# A minibinder against a bacterial Pleckstrin homology domain

We begin with a 65-residue minibinder that lay with its first strand paired along a strand of its target, a bacterial Pleckstrin homology domain-containing protein. The binder's second strand and its helix covered the surfaces flanking that pairing. Nothing was measured in a lab: structures and outcomes alike were computed predictions.

The target: MIDFSNGSVFKLSPCDMKDIAPAVAPLLVAGEQFVASFKGVRDFVVFTDKRLIAVNVQGITGKKRDFTSLPYSKVQAFSIETAGTFDLDAELDLWFSGLGKVRLEFRGNADIRQLGQMIATYVL

The starting binder: SRRRPRRFIHGIAVPLPDGGRRLEQGEFVNDADDPRERRRQDRRMERAKRRFERRVERLLAALAQ

Predicted complex (target, then binder):
């Protein structure tokens, strides 16, 4: 399981969905669609139209993976902050009832306005 | 090249009596070019963030009862 409190998922950059789709696609329910995918050092964060799926890549070979589903229906609040610098890093905070706060850090090539609109759409 | 504004975008899902939810959203933008004004607006943004976070914490505490 990814430990969101220690920053194990930081400096996420957009990645090609093909990089993670084979591992995530079998987990999707009928009608669930991929929206966006991001990669950190080893881990991935996948946004679908129903949930955020955190993918923790483990082991020397990277063949062990844990998946954590965080449904938008359980989000009570969110915030996005940009740094306004050359690297233009952004932070997304999500507050889940029962779980607490999850923080994701994005590199400046992420479209944070589009990300915010996406989250607002699916939270409702 | 262009300097991007510093932004704080936020939303809170407020429960409704009928079991639904209402989304309240807001945004704070600091696009000041002058460094002194930029620092002033950053301080205002930090106050807005603290107010938002306190409200979220109160909501979560109320829902846990």
């Amino acid at each position: 399981m990814i430990d969101f409190s220690n920053g194990s998922v930081f400096k996420l950059s957009p990645c090609d969905m093909k990089d993670i789709a084979p591992a995530v696609a079998p987990l999707l329910v009928a009608g669930e669609q991929f929206v966006a995918s991001f990669k950190g050092v080893r881990d991935f964060v996948v946004f679908t139209d129903k949930r955020l799926i955190a993918v923790n890549v483990q082991g020397i070979t990277g063949k062990k993976r844990d998946f954590t589903s965080l449904p938008y229906s359980k989000v009570q609040a969110f915030s996005i902050e940009t740094a306004g610098t050359f690297d233009l890093d952004a932070e997304l905070d999500l507050w889940f009832s029962g779980l607490g706060k999850v923080r994701l850090e994005f590199r400046g090539n992420a479209d944070i306005r589009q990300l915010g609109q996406m989250i607002a759409t699916y939270v409702l | 090249s262009r300097r991007r504004p510093r932004r704080f975008i936020h939303g809170i899902a407020v429960p409704l009596p009928d079991g639904g939810r209402r989304l309240e959203q807001g945004e704070f933008v600091n696009d000041a070019d002058d460094p002194r004004e930029r620092r002033r607006q950053d301080r205002r943004m930090e106050r807005a963030k603290r107010r938002f976070e306190r409200r979220v914490e109160r909501l979560l505490a109320a829902l846990a009862q």

Let's walk along the interface, where every residue I number above 65 belongs to the target. Binder residues Arg7, Ile9, Gly11 and Ala13 made backbone hydrogen bonds with target Thr82, Ile80, Phe78 and Gln76, respectively. On the binder's helix, Phe52, Glu53, Val56 and Leu60 gathered around target Trp95, and Lys49 formed a salt bridge with Glu81. On the second strand, Arg21 hydrogen-bonded to the target's backbone, while Leu23 rested against Ala120 and Leu124.

Each variant was made from the best design so far, which I'll call the template, and compared with it.

## Arg6→Met

Arg6, on the binder's first strand, formed a salt bridge with target Glu81. With Arg6→Met, the predicted association seemed to hold. Methionine gave up the salt bridge but lay against Gly84 and made a backbone hydrogen bond with Thr82, while binder Pro5 lost its own bond to that residue. The gains and losses may have cancelled, and the template stayed as it was.

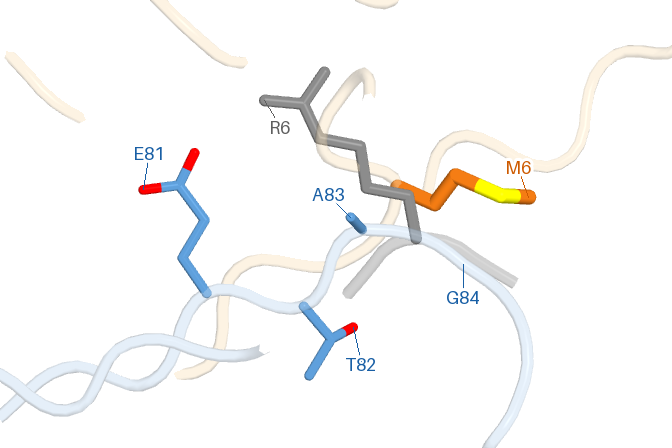
Arg6→Met beside target Glu81, Thr82 and Gly84, with the old side chain gray, the new one orange and target residues blue. Only one of the repeated predictions is pictured each time, with dashes for its possible hydrogen bonds; the text counts only contacts that most of the models share.

## Arg7→Ile

Next door, Arg7 held target Thr82 through its backbone, but its positive charge sat close to target Arg113. Arg7→Ile yielded a binder predicted to grip the target more firmly than the template. Isoleucine kept the backbone bonds and settled against Ile112. It probably helped by replacing a repulsive charge with a nonpolar contact, and its branched shape also suits a strand. This variant became the template.

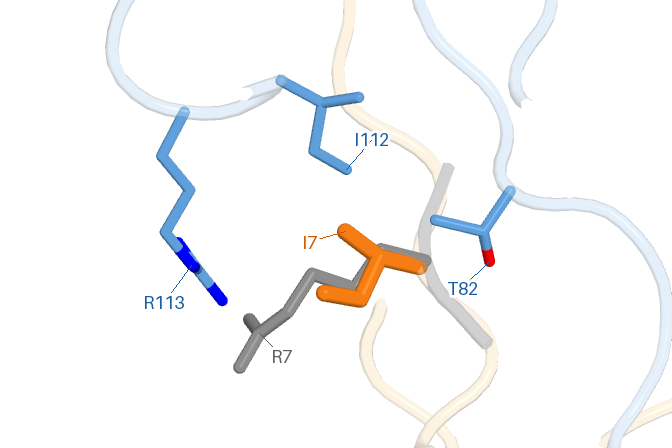
Arg7→Ile with target Thr82, Ile112 and Arg113.

## Arg4→Pro, Gln25→Leu and Glu53→Leu

Arg4, in the binder's opening loop, lay against target Leu88. Gln25 on the second strand only grazed Phe78 and Ala120, and Glu53 on the helix by now hardly reached Trp95. All three were mutated together, and predicted affinity improved.

Pro4 nestled against the target loop at Gly84, Thr85 and Phe86, Leu25 covered Phe78 and Ala120, and Leu53 met Trp95. Nonpolar side chains plausibly suited these largely nonpolar patches, though we can't credit any one mutation. All three were carried forward.

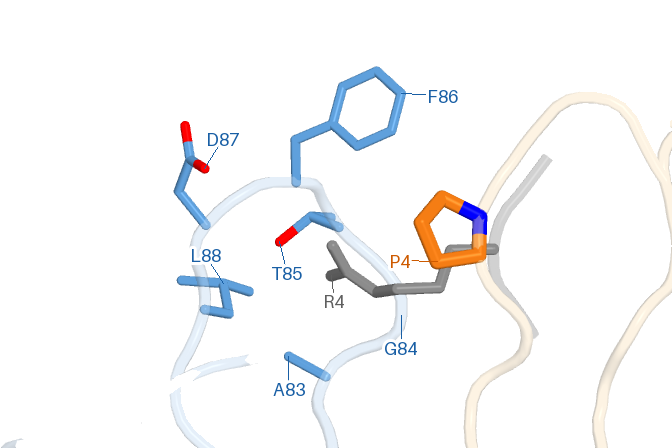
Arg4→Pro beside the target stretch from Ala83 to Leu88.

## Ile12→Leu

Ile12, on the first strand, made only glancing contact with target Gln76 and Ala77. Carrying Ile12→Leu, the modelled complex appeared about as stable as the template. Leucine brushed the same two residues, so a similar side chain in a marginal position apparently changed little. The mutation was not kept.

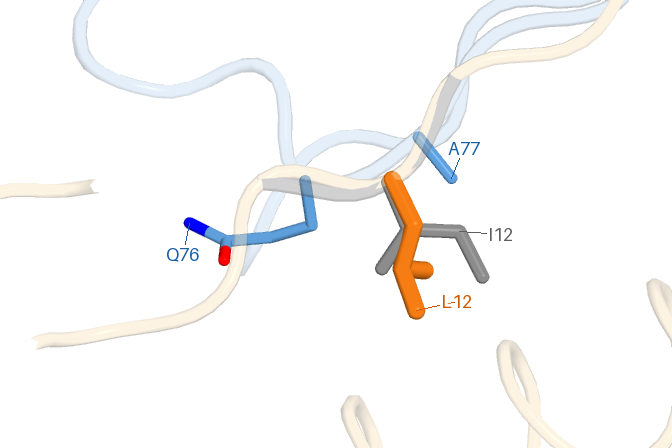
Ile12→Leu with target Gln76 and Ala77.

## Phe52→Ile

The ring of Phe52 reached from the binder's helix to target Ala77, Ser79 and Trp95. Here's what Phe52→Ile did: it lowered predicted affinity. Isoleucine found no lasting contact with the target, and the binder's opening loop lost some of its hold as well. The shorter side chain likely could not span the gap that the ring had filled, and Phe52 stayed.

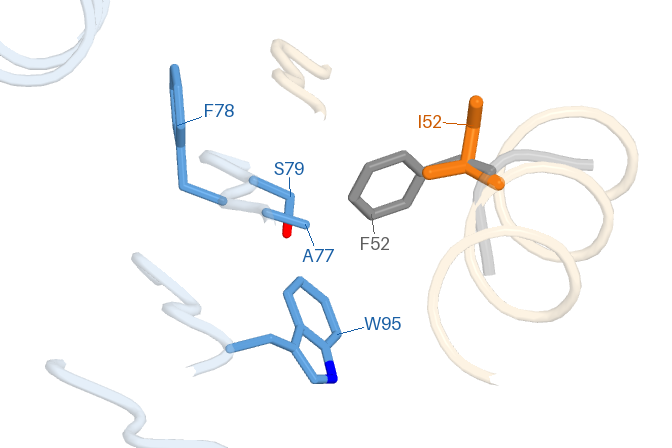
Phe52→Ile with target Ala77, Phe78, Ser79 and Trp95.

## Leu63→Val

Near the end of the helix, Leu63 leaned on target Gln76. With Leu63→Val, the computed association seemed much the same. Valine only skimmed Gln76 and Ser97, which suggests that this outlying contact contributed little. The template kept its leucine.

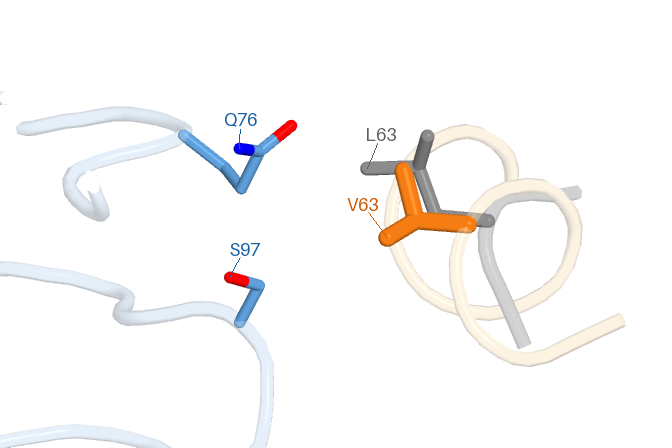
Leu63→Val with target Gln76 and Ser97.

## Arg6→Val, Phe8→Leu and Arg38→Ser

In the template, Arg6 paired with target Glu81 and lay along Ala83 and Gly84. Phe8, on the same strand, rested on Ser79, and Arg38 on the helix just reached Gly84. The three mutations yielded a binder expected to grip less firmly.

Val6 had no salt bridge and only faint contacts, Leu8 shifted to Glu81, and Ser38 had no regular partner. Since methionine had shed the same salt bridge without evident cost, reduced packing along the strand is a plausible cause, but the mutations were not separated. None was kept.

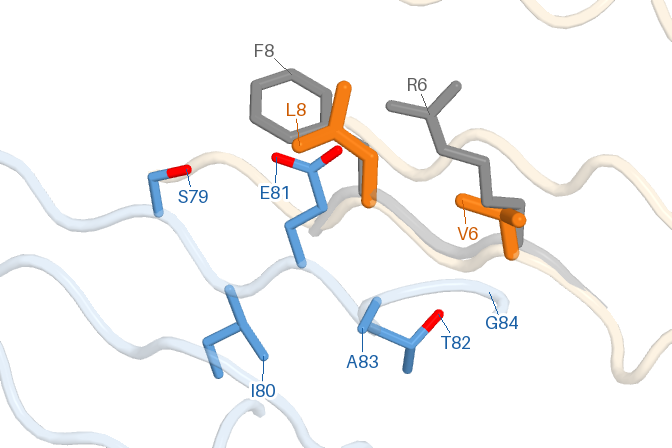
Arg6→Val and Phe8→Leu along the target stretch from Ser79 to Gly84.

## Ile12→Trp, Arg38→Tyr and Leu60→Met

Ile12 and Arg38 sat at the fringes of the interface, whereas Leu60 on the helix pressed against target Gln76 and Trp95. With all three replaced, predicted affinity worsened. Yet Trp12 now lay against Ala77, Tyr38 still grazed Gly84, and Met60 kept both of leucine's partners. The contacts don't explain this result. The template was unchanged.

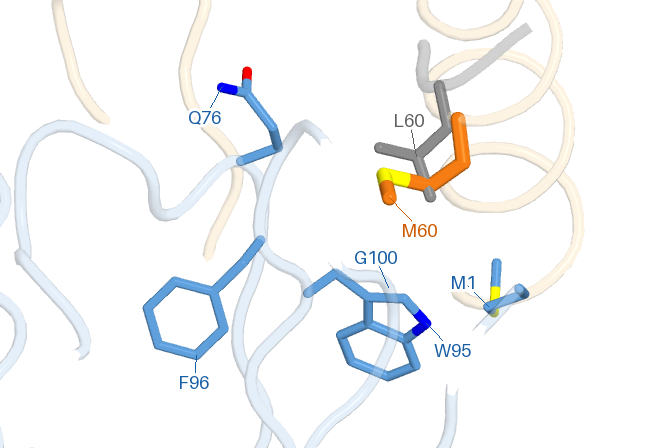
Leu60→Met with nearby target residues, including Gln76, Trp95 and Phe96.

## Leu25→Phe, Phe52→Tyr and Leu60→Ile

Leu25 covered target Phe78 and Ala120, Phe52 met Ala77, Ser79 and Trp95, and Leu60 met Gln76 and Trp95. Carrying the three mutations, the modelled complex appeared about as stable as the template.

Phe25 extended its reach to Gly116 and Gln117. Tyr52 left Ala77 but kept its other partners and hydrogen-bonded to the backbone of Phe78. Ile60 retained only Trp95, and the opening loop lost contacts. These changes may have offset one another, and the variant was not adopted.

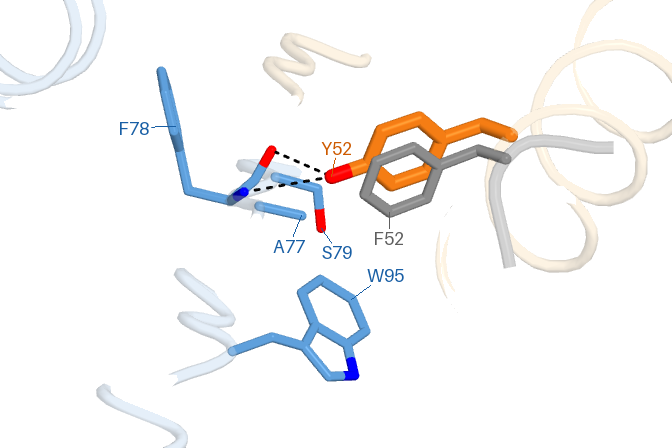
Phe52→Tyr with target Ala77, Phe78, Ser79 and Trp95.

## Phe8→Leu, Glu27→Asp and Val56→Ala

Phe8 rested on target Ser79, Glu27 on the second strand formed a salt bridge with Arg113, and Val56 on the helix fitted against Ala77 and Trp95. What did trimming all three do? It lowered predicted affinity.

Asp27 lost the salt bridge, Leu8 only skimmed the target strand, and Ala56 kept just a trace of contact with Ala77. Each side chain had kept its general chemistry, so lost reach is the likely explanation, although the cost can't be assigned to one position. The template stood.

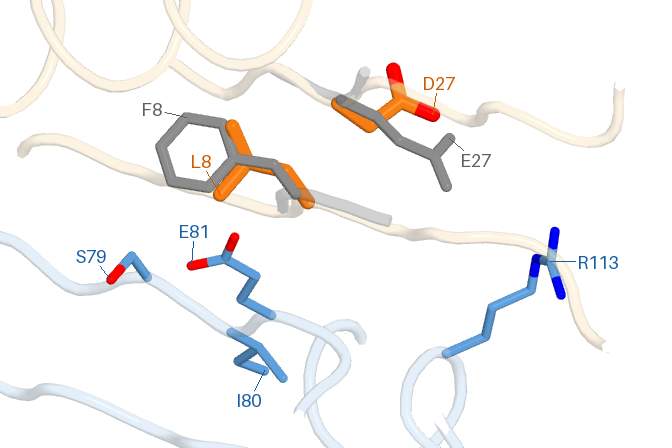
Phe8→Leu and Glu27→Asp with target Ser79, Ile80, Glu81 and Arg113.

## Pro5→Thr

Back in the opening loop, the backbone of Pro5 hydrogen-bonded to target Thr82. With Pro5→Thr, the predicted association seemed to hold. Threonine made only light contact with Thr82 and Asp87, while binder Ile7 and Leu23 gained packing on Thr82 and Phe78, respectively. The loop's hydrogen bond was apparently dispensable. Pro5 remained in the template.

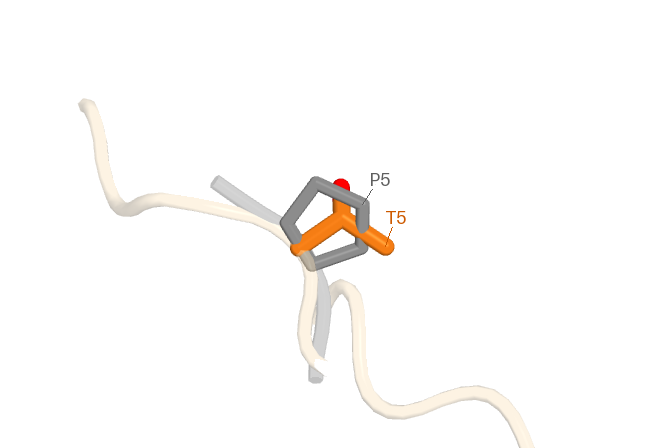
Pro5→Thr, with no target residue near enough to be drawn.

## Leu25→Trp, Phe52→Tyr and Leu63→Ser

Recall that Leu25 lay on target Phe78 and Ala120, Phe52 on Ala77, Ser79 and Trp95, and Leu63 on Gln76. This combination yielded a binder predicted to hold the target less firmly than the template.

Trp25 touched Gly116, Gln117 and Ala120 but left Phe78. Tyr52 made the same contacts as in the earlier tyrosine variant, and Ser63 hardly reached Gln76. Tryptophan may have been too bulky, or serine may have cost more than valine had, and this variant can't tell us which. It was set aside.

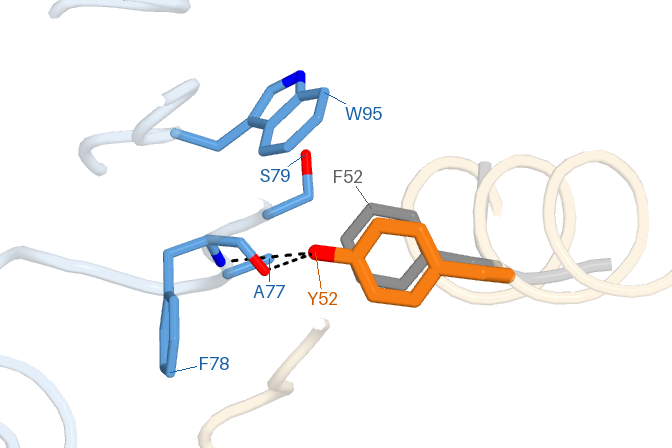
Phe52→Tyr among target Ala77, Phe78, Ser79 and Trp95.

## His10→Met

His10, in the middle of the first strand, lay against target Ser79. Methionine went in, and predicted affinity was maintained. Met10 only brushed Phe78 and Ser79, while binder Phe8 picked up contact with Glu81. Histidine's packing was perhaps minor or easily made up for. The template did not change.

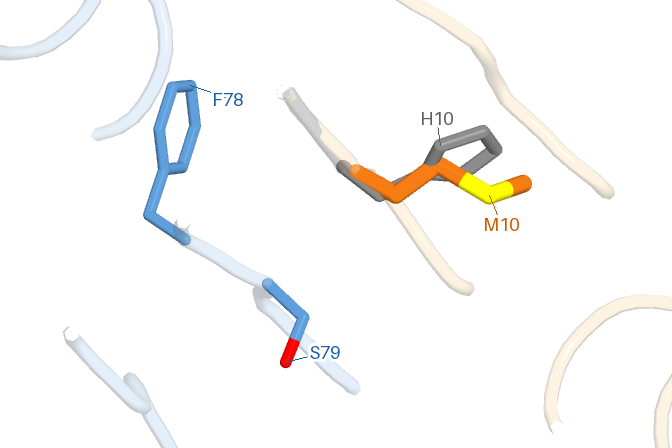
His10→Met with target Phe78 and Ser79.

## Phe8→Tyr

Phe8 also rested on target Ser79. Carrying Phe8→Tyr, the modelled complex looked about as stable as the template. Tyrosine touched both Ser79 and Glu81, but binder Phe52 lost its packing on Ala77 and Ser79. Either ring seemed acceptable here, with no net benefit from the hydroxyl group, and Phe8 stayed.

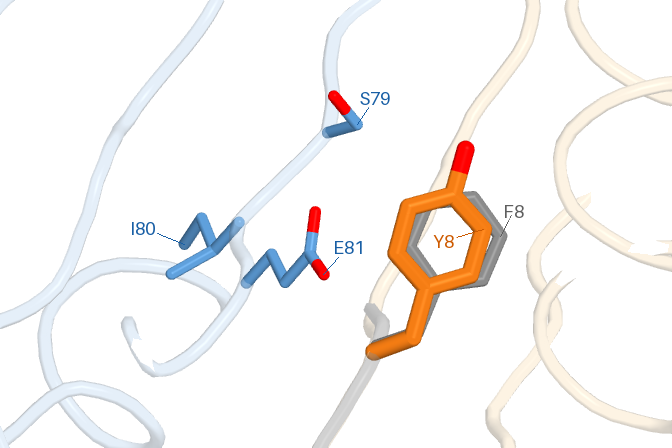
Phe8→Tyr with target Ser79, Ile80 and Glu81.

## Leu60→Lys

Leu60 presented a nonpolar surface to target Gln76 and Trp95. Here's what Leu60→Lys did: it reduced computed affinity. Lysine scarcely touched either residue, and some contacts near the binder's opening loop disappeared too. A flexible, charged side chain that favors water was probably a poor cover for the tryptophan ring. Leu60 was retained.

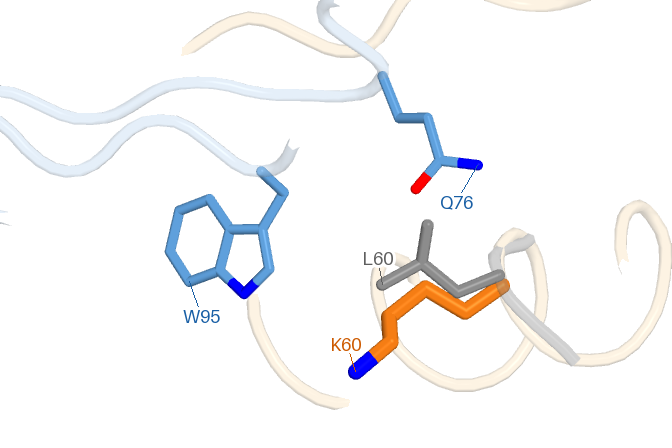
Leu60→Lys with target Gln76 and Trp95.

## Ile9→Phe, Lys49→Glu and Phe52→Ile

Ile9 paired through its backbone with target Ile80 and leaned on Arg113. Lys49 formed a salt bridge with Glu81, and Phe52 spanned Ala77, Ser79 and Trp95. With these mutations, the predicted association seemed to deteriorate sharply.

Phe9 kept the backbone pairing, with its ring against Phe78 and Gly116. Glu49 put a negative charge beside Glu81, and Ile52 again lost touch with the target. Phe52→Ile had been unfavorable alone, and turning an attraction into a repulsion probably added to the loss, though Phe9 may have contributed. None was carried forward.

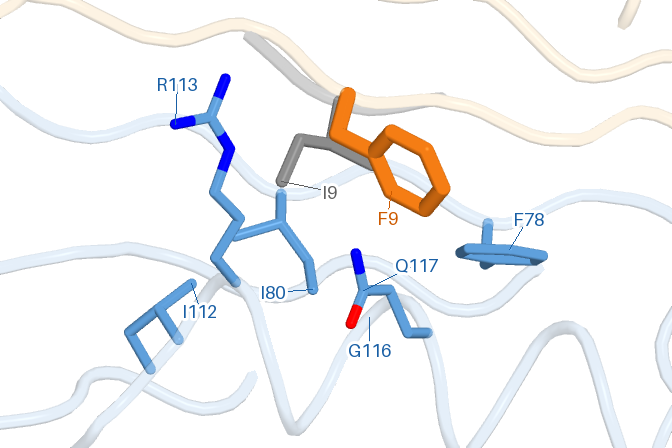
Ile9→Phe with nearby target residues, including Phe78, Ile80, Arg113 and Gly116.

## Arg3→Tyr

Arg3, in the opening loop, had no persistent contact with the target. Arg3→Tyr yielded a binder predicted to grip more firmly than the template. Tyrosine itself only grazed target Phe86, but binder Pro5 exchanged its hydrogen bond to Thr82 for packing on Leu88, and Ile7 gained packing on Thr82. The loop may have settled more favorably, although the contacts explain this only in part. The mutation was kept.

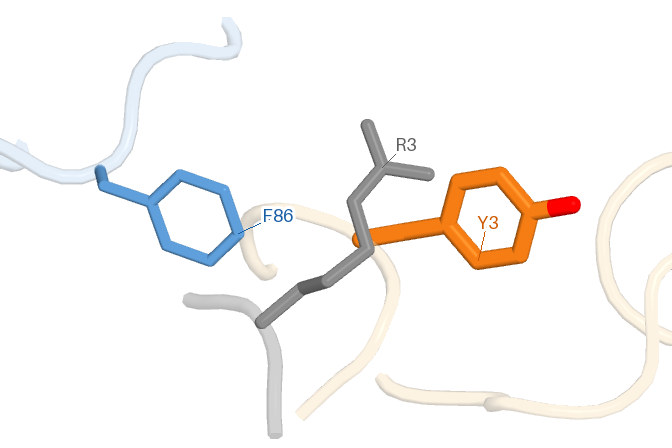
Arg3→Tyr near target Phe86, with the old binder laid onto the new pose.

## What this target wants from a binder

That variant was the best overall, combining Arg3→Tyr, Arg4→Pro, Arg7→Ile, Gln25→Leu and Glu53→Leu. It was predicted to bind far better than the starting design, and its interface was modelled with confidence.

The final binder: SRYPPRIFIHGIAVPLPDGGRRLELGEFVNDADDPRERRRQDRRMERAKRRFLRRVERLLAALAQ

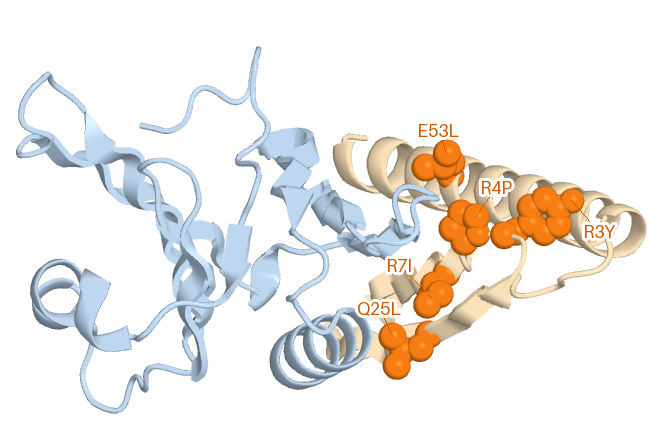
The whole final complex, with the target pale blue, the binder pale orange and the side chains that differ from the start as orange spheres.

So what should we take away? The predictions favored a binder strand paired with the target's backbone through positions 7, 9, 11 and 13, with isoleucine preferred to arginine at 7, beside target Ile112 and Arg113. Ahead of that strand, the favored design placed Tyr3 and Pro4 near target Phe86. Its second strand offered Arg21 to the target's backbone, leucines at 23 and 25 to the patch around Ala120, and Glu27 to Arg113.

On the helix, the predictions favored nonpolar cover for target Trp95, with an aromatic ring at 52 supported by Leu53, Val56 and Leu60, and a positive Lys49 facing Glu81. Single mutations supported the preferences at binder positions 3, 7, 52 and 60, while the others rested on combined mutations or contacts alone. Positions 5, 6, 8, 10, 12 and 63 each tolerated a substitution made on its own.

The predictions argued against placing like charges beside target Arg113 or Glu81, putting lysine in the nonpolar cluster around Trp95, and shortening the side chains that reached across to the center of the interface.